# Editing an antibody against a Clan AA aspartic protease

The target is a Clan AA aspartic protease from Candidatus Gottesmanbacteria.

Target sequence: MIYLSASHHPHAKVHVKFNNTWSTVDCLIDTGFSSGIALPVKYLSLINERAKWRQSFELADGSLVELDVYKLSIRYADKTKIVSAIFSQGKDALLGVEFLDGYSLFLDLKNYKVSLS

Starting antibody Fv, numbered sequentially along each chain: VH: DVQLQESGPSLVKPSQTLSLTCSVTGDSDGKFQPSWIRKFPGNRLEYMGFVRNDGRTHYNPSLKSRISITRDTSKNQYYLDLNSVTTEDTATYYCANSSLDYWGQGTLVTVSA VL: DIVLTQSPATLSVTPGNSVSLSCRASQSVGFFFHWYQQKSHESPRLLIKYIYVRVSGIPSRFSGSGSGTDFTLSINSVETEDFGMYFCQQDKDLNQTFGGGTKLEIK

Predicted starting complex, target first:
Amino acid sequence: MIYLSASHHPHAKVHVKFNNTWSTVDCLIDTGFSSGIALPVKYLSLINERAKWRQSFELADGSLVELDVYKLSIRYADKTKIVSAIFSQGKDALLGVEFLDGYSLFLDLKNYKVSLS
Amino acid sequence: DVQLQESGPSLVKPSQTLSLTCSVTGDSDGKFQPSWIRKFPGNRLEYMGFVRNDGRTHYNPSLKSRISITRDTSKNQYYLDLNSVTTEDTATYYCANSSLDYWGQGTLVTVSA
Amino acid sequence: DIVLTQSPATLSVTPGNSVSLSCRASQSVGFFFHWYQQKSHESPRLLIKYIYVRVSGIPSRFSGSGSGTDFTLSINSVETEDFGMYFCQQDKDLNQTFGGGTKLEIK
């Protein structure tokens, strides 16, 4: 399901595979985020995957942070992708360009419409 | 599962170069970046460094003039060289994954005349 | 370097009692703070990542807390298998550091 929040931010509900179980995660769609998904750190206890590498990410203030990168499966609209995942202190899950690649994102803030197809 | 195995000599003489290998097997996709850590007698742990997939390195500043970490991606092997060793370099040497949540078994290296 | 100072150096405890281990950082590490266990002749084992998140397979009697520079590992109702060394670690920057360790031993 895809929708606009009360503050007009685009959201998608996707299924993320935690261990052997698919769970629905409500994600803010963030075209400024290059990886696949960013998850609140509380979700880390639900996975058995191990981080493969560390990668530098530039924060909005220009500072750099080094984060562990994981691989996770995400399902949306009967398609499943394995994407790069990071964990953060934020409350919101973010859905990034690595996941969105291959979809058409339509956002109309004049008419309050959003679609991901 | 990823498996990590350290190998190399157990005894090295002072002033020589300590050379170790970390062999990575299992579900590696070629992006695995092991780190090197050592544990001294007396239970002090020291992070030593790693090499990135693009060949750039990070070394602990206390070791930067003596340490070299390299890799052979075709063999999934990562190499630690520590130059000009002294008895103070006697330690158990580990390799681990990037998040340090999976460690090799470790190899004890003694530096002794 | 960010120096991590663990206290006490040794804790003696009777199984069934609860303990807290302290680690203080010389500067703020944000949430880039983690706890490890190491038993004799074993490799270190990650217990708690990002201050409070138990990794998969870690018993619920282990918990982490703290913020900024002051961090605590709590073990509720210590079991005989818990005796060994405990280390804190930070990875806020590339030059990661470990605390000096706390030895948990039977009283």

All structures and binding effects here are computed, not measured, and may be mistaken.

## Heavy-chain F50→W and light-chain S56→H

What do larger aromatic side chains do in CDR-H2 and CDR-L2?

Prediction: Computed binding improves greatly, and this variant becomes the parent sequence. Light-chain H56 keeps serine's hydrogen bond to target N48 and adds packing against it, while heavy-chain W50 just reaches target E66. Heavy-chain S99 and light-chain Y50 also gain hydrogen bonds to target D68. Neither edit can be credited alone.

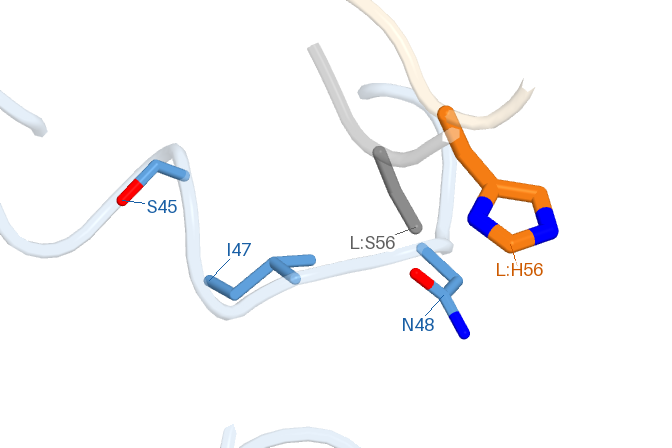
Light-chain S56→H, with the old side chain gray, the new one orange, and target S45, I47 and N48 blue. These views use one predicted model apiece and draw its polar contacts as dashes; the text goes by what most predictions agree on, which may be fewer bonds.

## Heavy-chain K31→T and light-chain F32→L

How do smaller residues fare in CDR-H1 and CDR-L1?

Prediction: The variant is a better predicted binder, and both edits carry forward. Heavy-chain T31 still lies against target W53 and adds a hydrogen bond to the target K52 backbone, which may suit a short polar side chain. Light-chain L32 keeps target L67 but gives up V65.

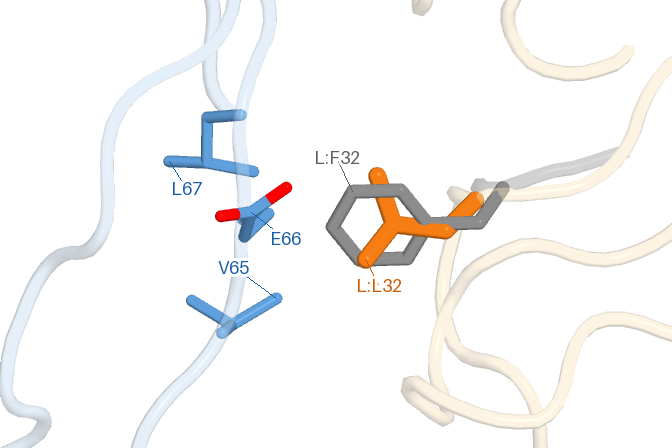
Light-chain F32→L beside target V65, E66 and L67.

## Heavy-chain R52→H and D101→E

What if CDR-H2 trades arginine for histidine while a CDR-H3 acid lengthens?

Prediction: The pair is computed to be unfavorable, so the parent sequence stays. Histidine, shorter and mostly neutral, loses the salt bridge to target E66. Glutamate gains hydrogen bonds to target A51 and Y70, but drops the R50 salt bridge and approaches the target's acidic D68. Poorer charge pairing is a plausible cause.

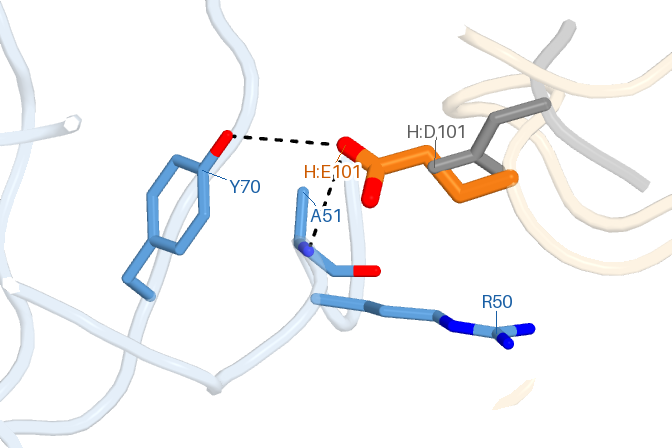
Heavy-chain D101→E with target R50, A51 and Y70.

## Heavy-chain D29→V and R56→N

What follows from removing charges in CDR-H1 and CDR-H2?

Prediction: Modelled binding is reduced, and neither edit is kept. Valine cannot make aspartate's salt bridge to target K52, and asparagine loses arginine's faint contact with target S56 and E66. Heavy-chain T31 also lets go of target K52 and W53, so the cost may extend along CDR-H1.

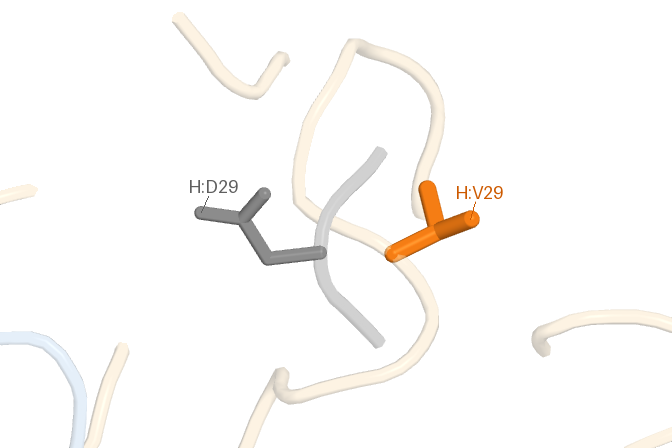
Heavy-chain D29→V, with the old binder overlaid on the new pose and no target residue near enough to draw.

## Light-chain F31→V and Y52→W

What happens when CDR-L1 loses a ring and CDR-L2 gains a bigger one?

Prediction: This is a poorer predicted binder, and it is set aside. Phenylalanine spans target V41, F87, S88 and Q89, whereas valine reaches only Q89. Tryptophan rests against target V41 and K42 but lacks tyrosine's hydrogen bond to the K42 backbone. Either loss could matter.

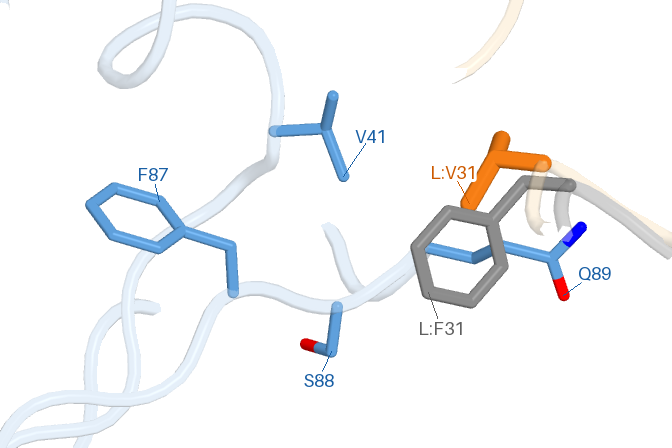
Light-chain F31→V with target V41, F87, S88 and Q89.

## Heavy-chain T31→D and Q33→E

How does a more acidic CDR-H1 fare?

Prediction: Expected binding is reduced, leaving the parent sequence in place. Threonine and glutamine hydrogen-bond to the target backbone at K52 and R54, respectively, and both lean on W53. The acids only graze this strand, perhaps because carboxylates cannot donate hydrogen bonds and are costly to bury.

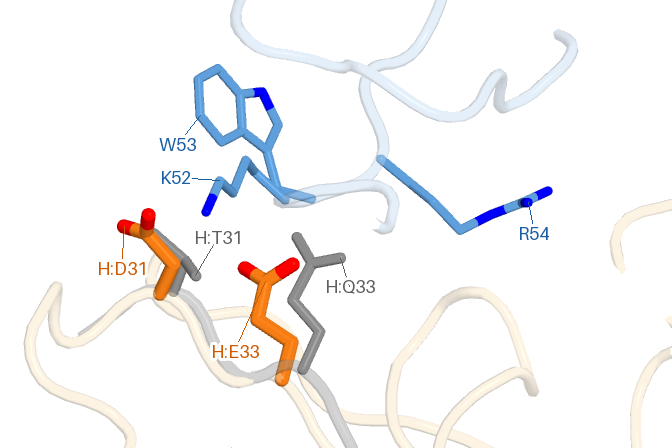
Heavy-chain T31→D and Q33→E beside target K52, W53 and R54.

## Heavy-chain D29→E and D101→E

Does acid length matter in CDR-H1 and CDR-H3?

Prediction: Computed binding is about unchanged, and the parent sequence stays. The salt bridges to target K52 and R50 disappear, although heavy-chain E101 keeps its other contacts with R50. Hydrogen bonds to target D68 are lost too, while the light chain gains packing against target D68 and R54. The contacts do not clearly explain the tie.

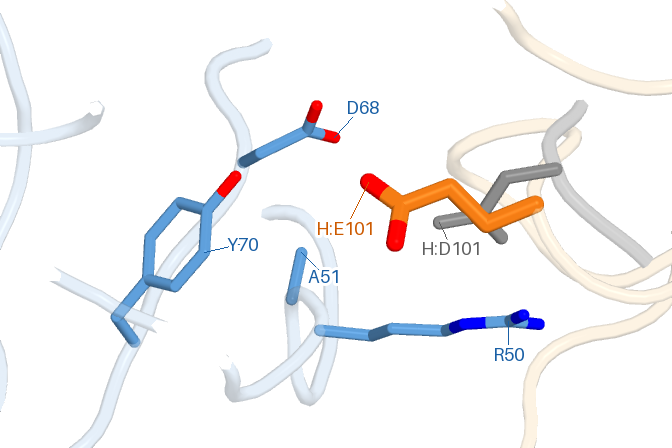
Heavy-chain D101→E with target R50, A51, D68 and Y70.

## Heavy-chain T31→V and light-chain Y52→R

What comes of replacing hydroxyl-bearing residues in CDR-H1 and CDR-L2?

Prediction: The edits are computed to be unfavorable and are dropped. Valine sits against target K52 and W53 but cannot supply threonine's hydrogen bond. Arginine finds no stable partner, where tyrosine touches target V41 and bonds to the K42 backbone. Losing these bonds to the target backbone may contribute.

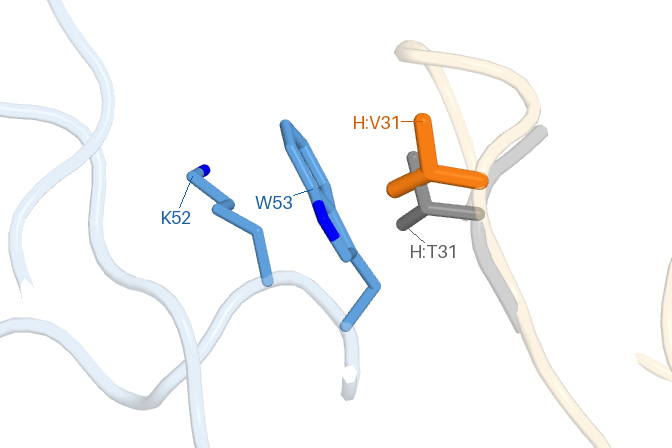
Heavy-chain T31→V beside target K52 and W53.

## Heavy-chain Y102→L and light-chain V53→P

How do leucine in CDR-H3 and proline in CDR-L2 perform?

Prediction: Modelled binding is improved, making this the parent sequence. Leucine preserves the contact with target R50. Proline keeps target L44 and exchanges S45 for V41. Nearby, light-chain Y50 reaches target F87, and the light-chain R54 backbone bonds to target S45. Proline's rigidity may settle the loop against the target helix, although some hydrogen bonds to target K52 and D68 vanish and neither edit is tested alone.

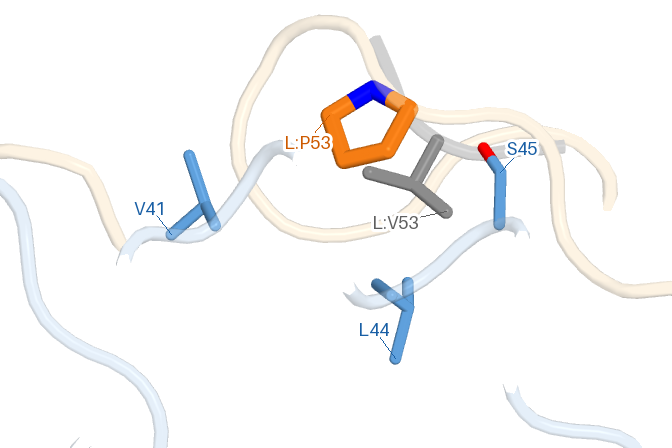
Light-chain V53→P with target V41, L44 and S45.

## Light-chain F31→Y and H56→S

What if CDR-L1 gains a hydroxyl and CDR-L2 returns to serine?

Prediction: Expected binding stays about level, and neither edit is adopted. Tyrosine retains phenylalanine's contacts and adds a hydrogen bond to the target F87 backbone. Serine matches histidine's bonding and packing at target N48, suggesting that a ring is not essential there.

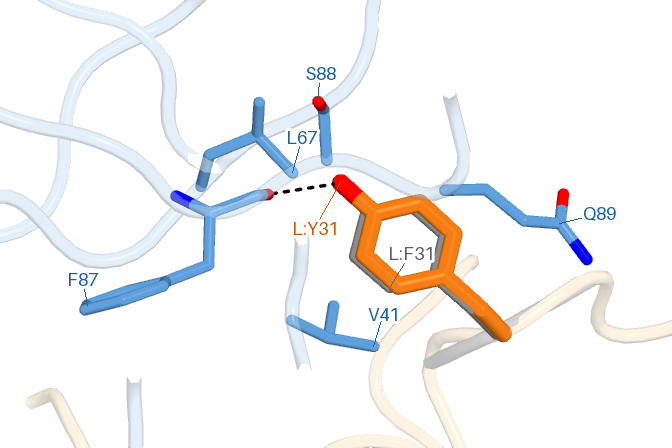
Light-chain F31→Y among target V41, L67, F87, S88 and Q89.

## Light-chain K49→D and Y50→F

What happens when a framework charge reverses and its CDR-L2 neighbour loses a hydroxyl?

Prediction: The variant is a much poorer predicted binder and is discarded. Lysine forms a salt bridge with target D68, bonds to Y70 and lies against L44; aspartate merely brushes the latter two. Phenylalanine keeps target V41 but loses L44 and F87. An acid probably suits the D68 neighbourhood badly, though lost packing may share the blame.

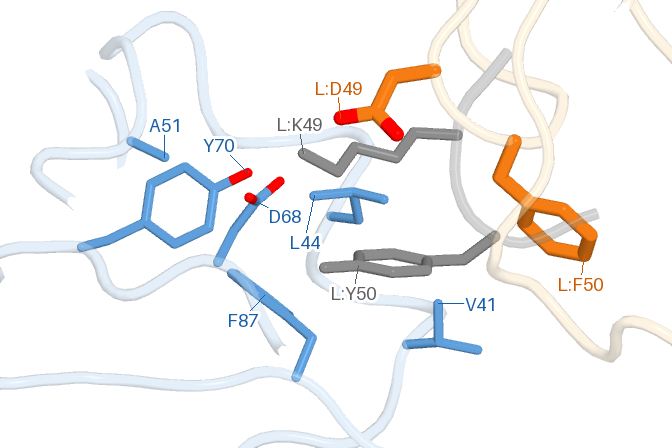
Light-chain K49→D and Y50→F with target V41, L44, D68, Y70 and F87.

## Heavy-chain S98→A and light-chain Y50→D

How do alanine in CDR-H3 and aspartate in CDR-L2 fare?

Prediction: Computed binding is sharply reduced, so the parent sequence stands. Alanine contacts target R54 as serine does. Aspartate loses target L44 and F87 and leaves a charge beside hydrophobic V41, a likely mismatch. Other light-chain contacts with target F87, L67 and Y70 also disappear.

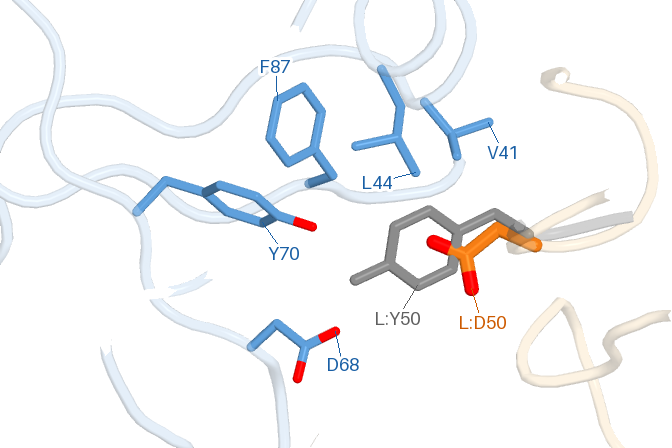
Light-chain Y50→D with target V41, L44, D68, Y70 and F87.

## Heavy-chain N97→Q and light-chain Y52→R

What does a longer CDR-H3 amide do alongside arginine in CDR-L2?

Prediction: The pair is computed to be roughly neutral and is not retained. Asparagine skims target R50 and A51, while glutamine reaches a hydrogen bond with the target K52 backbone. Arginine again forfeits tyrosine's contacts with target V41 and K42. Gain and loss may cancel, or both may be small.

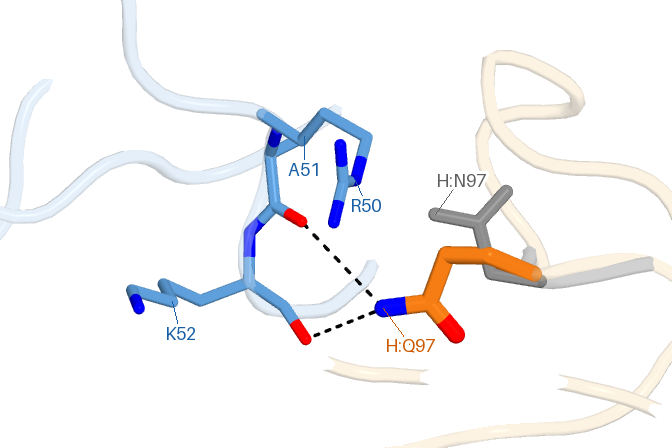
Heavy-chain N97→Q beside target R50, A51 and K52.

## Light-chain F31→W and L94→E

What follows from a larger CDR-L1 ring and an acid in CDR-L3?

Prediction: Modelled binding is essentially unchanged, and so is the choice of parent sequence. Tryptophan shifts some packing from target F87 to L67 and bonds to the F87 backbone. Glutamate replaces leucine's contact with target E66 with a nearby like charge, possibly offsetting any benefit.

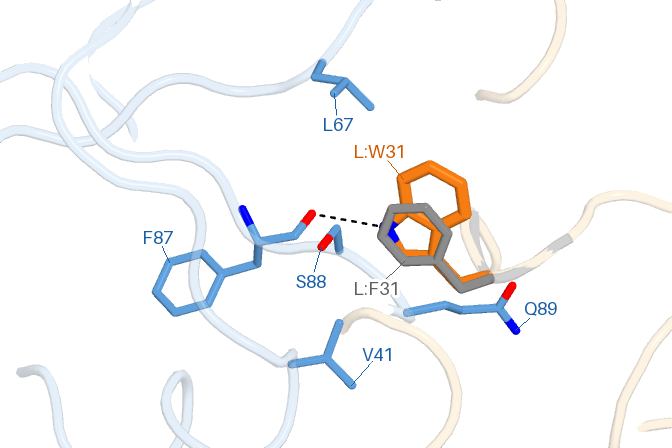
Light-chain F31→W among target V41, L67, F87, S88 and Q89.

## Heavy-chain D101→M and L102→F

How does a more hydrophobic CDR-H3 perform?

Prediction: It makes a poorer predicted binder, and the edits are dropped. Both positions still touch target R50, but methionine loses aspartate's hydrogen bond to the target A51 backbone. Light-chain K49 also loses its bond to target Y70. Nonpolar bulk seems not to replace these polar contacts.

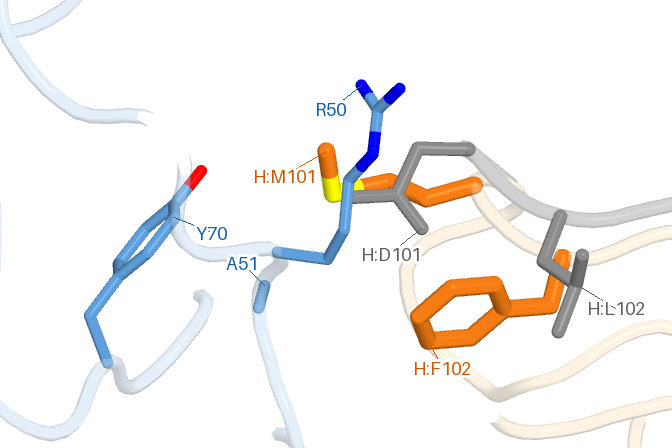
Heavy-chain D101→M and L102→F with target R50, A51 and Y70.

## Heavy-chain D29→V and light-chain F31→Y

What if valine in CDR-H1 is paired with tyrosine in CDR-L1?

Prediction: Expected binding is about the same, and the parent sequence remains. The salt bridge to target K52 goes, while the bond to the target F87 backbone appears. Since both variants with this tyrosine are neutral, the bridge may be dispensable in this parent sequence.

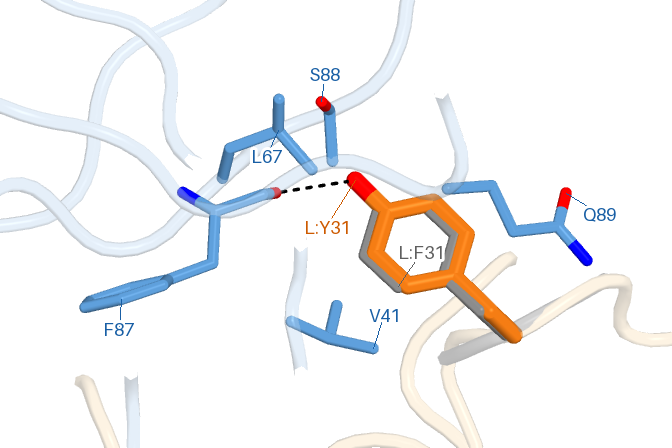
Light-chain F31→Y beside target V41, L67, F87, S88 and Q89.

## Heavy-chain T31→K and light-chain K92→M

What happens when lysine returns to CDR-H1 and leaves CDR-L3?

Prediction: The combination is computed to be strongly unfavorable and is not kept. Heavy-chain K31 meets target R54 instead of W53, and heavy-chain D29 loses its bridge to target K52. Methionine contacts target I82, where the old lysine grazes V65. These new partners suggest a shifted pose, perhaps driven by positive charge near a basic strand.

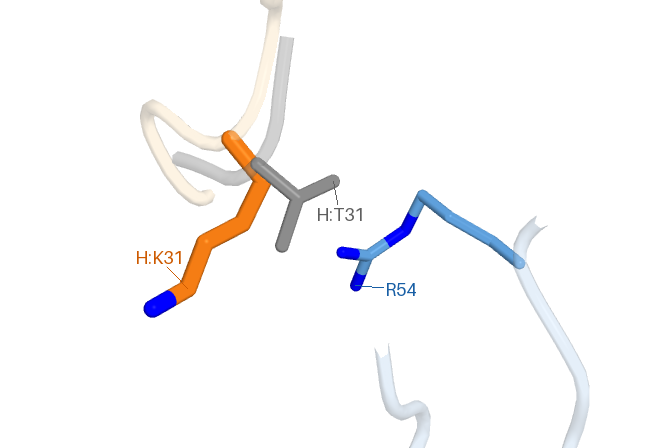
Heavy-chain T31→K near target R54, with the old binder overlaid on the new pose.

## Light-chain Y50→N and R54→Y

What comes of moving a tyrosine along CDR-L2?

Prediction: Computed binding is reduced, and the parent sequence is retained. Asparagine keeps target L44 but loses V41 and F87. The new tyrosine reaches target R50, while that position's backbone bond to target S45 disappears. Thinner hydrophobic coverage may outweigh new heavy-chain contacts with target E66, D68 and R50.

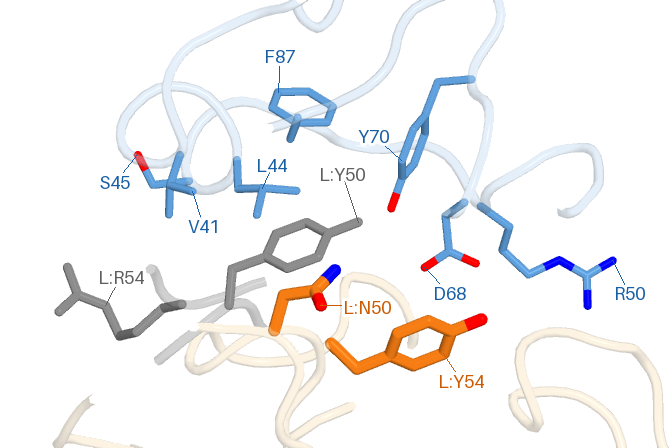
Light-chain Y50→N and R54→Y with target V41, L44, S45, R50 and F87.

## The resulting design

Which design ranks highest?

Prediction: The best carries heavy-chain K31→T, F50→W and Y102→L with light-chain F32→L, V53→P and S56→H. It is a far better predicted binder than the start.

Final sequence: VH: DVQLQESGPSLVKPSQTLSLTCSVTGDSDGTFQPSWIRKFPGNRLEYMGWVRNDGRTHYNPSLKSRISITRDTSKNQYYLDLNSVTTEDTATYYCANSSLDLWGQGTLVTVSA VL: DIVLTQSPATLSVTPGNSVSLSCRASQSVGFLFHWYQQKSHESPRLLIKYIYPRVHGIPSRFSGSGSGTDFTLSINSVETEDFGMYFCQQDKDLNQTFGGGTKLEIK

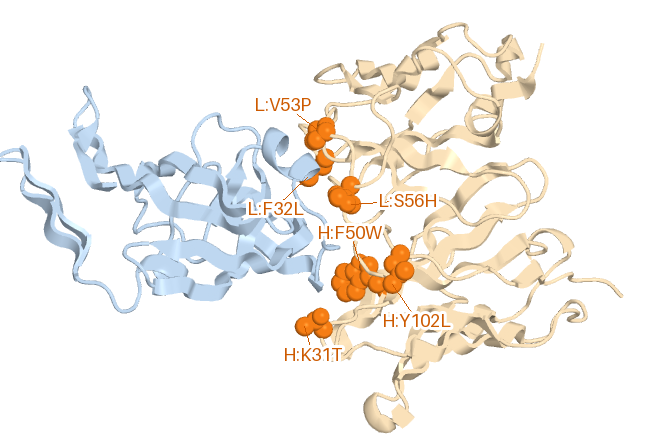
The final complex, with the target pale blue, the binder pale orange and side chains differing from the start as orange spheres.

## What does this target want from a binder?

The predictions favor hydrophobic coverage of target V41, L44 and F87, using an aromatic ring at light-chain 31, tyrosine at light-chain 50 and a compact residue such as proline at light-chain 53. Light-chain L32 covers target L67, and histidine or serine at light-chain 56 can bond to target N48.

Along the target's K52–R54 strand, they favor neutral hydrogen-bonding residues, heavy-chain T31 and Q33, with heavy-chain D101 offering a polar contact beside target R50 and A51. Complementary charges complete the modelled interface: light-chain K49 with target D68, heavy-chain R52 with target E66, and light-chain D91 with target R54.

The predictions argue against charge at heavy-chain 31 or an acid at heavy-chain 33, reversing light-chain K49, and small replacements for the rings at light-chain 31 and 50. Because the edits come in pairs, these preferences for individual positions remain inferences.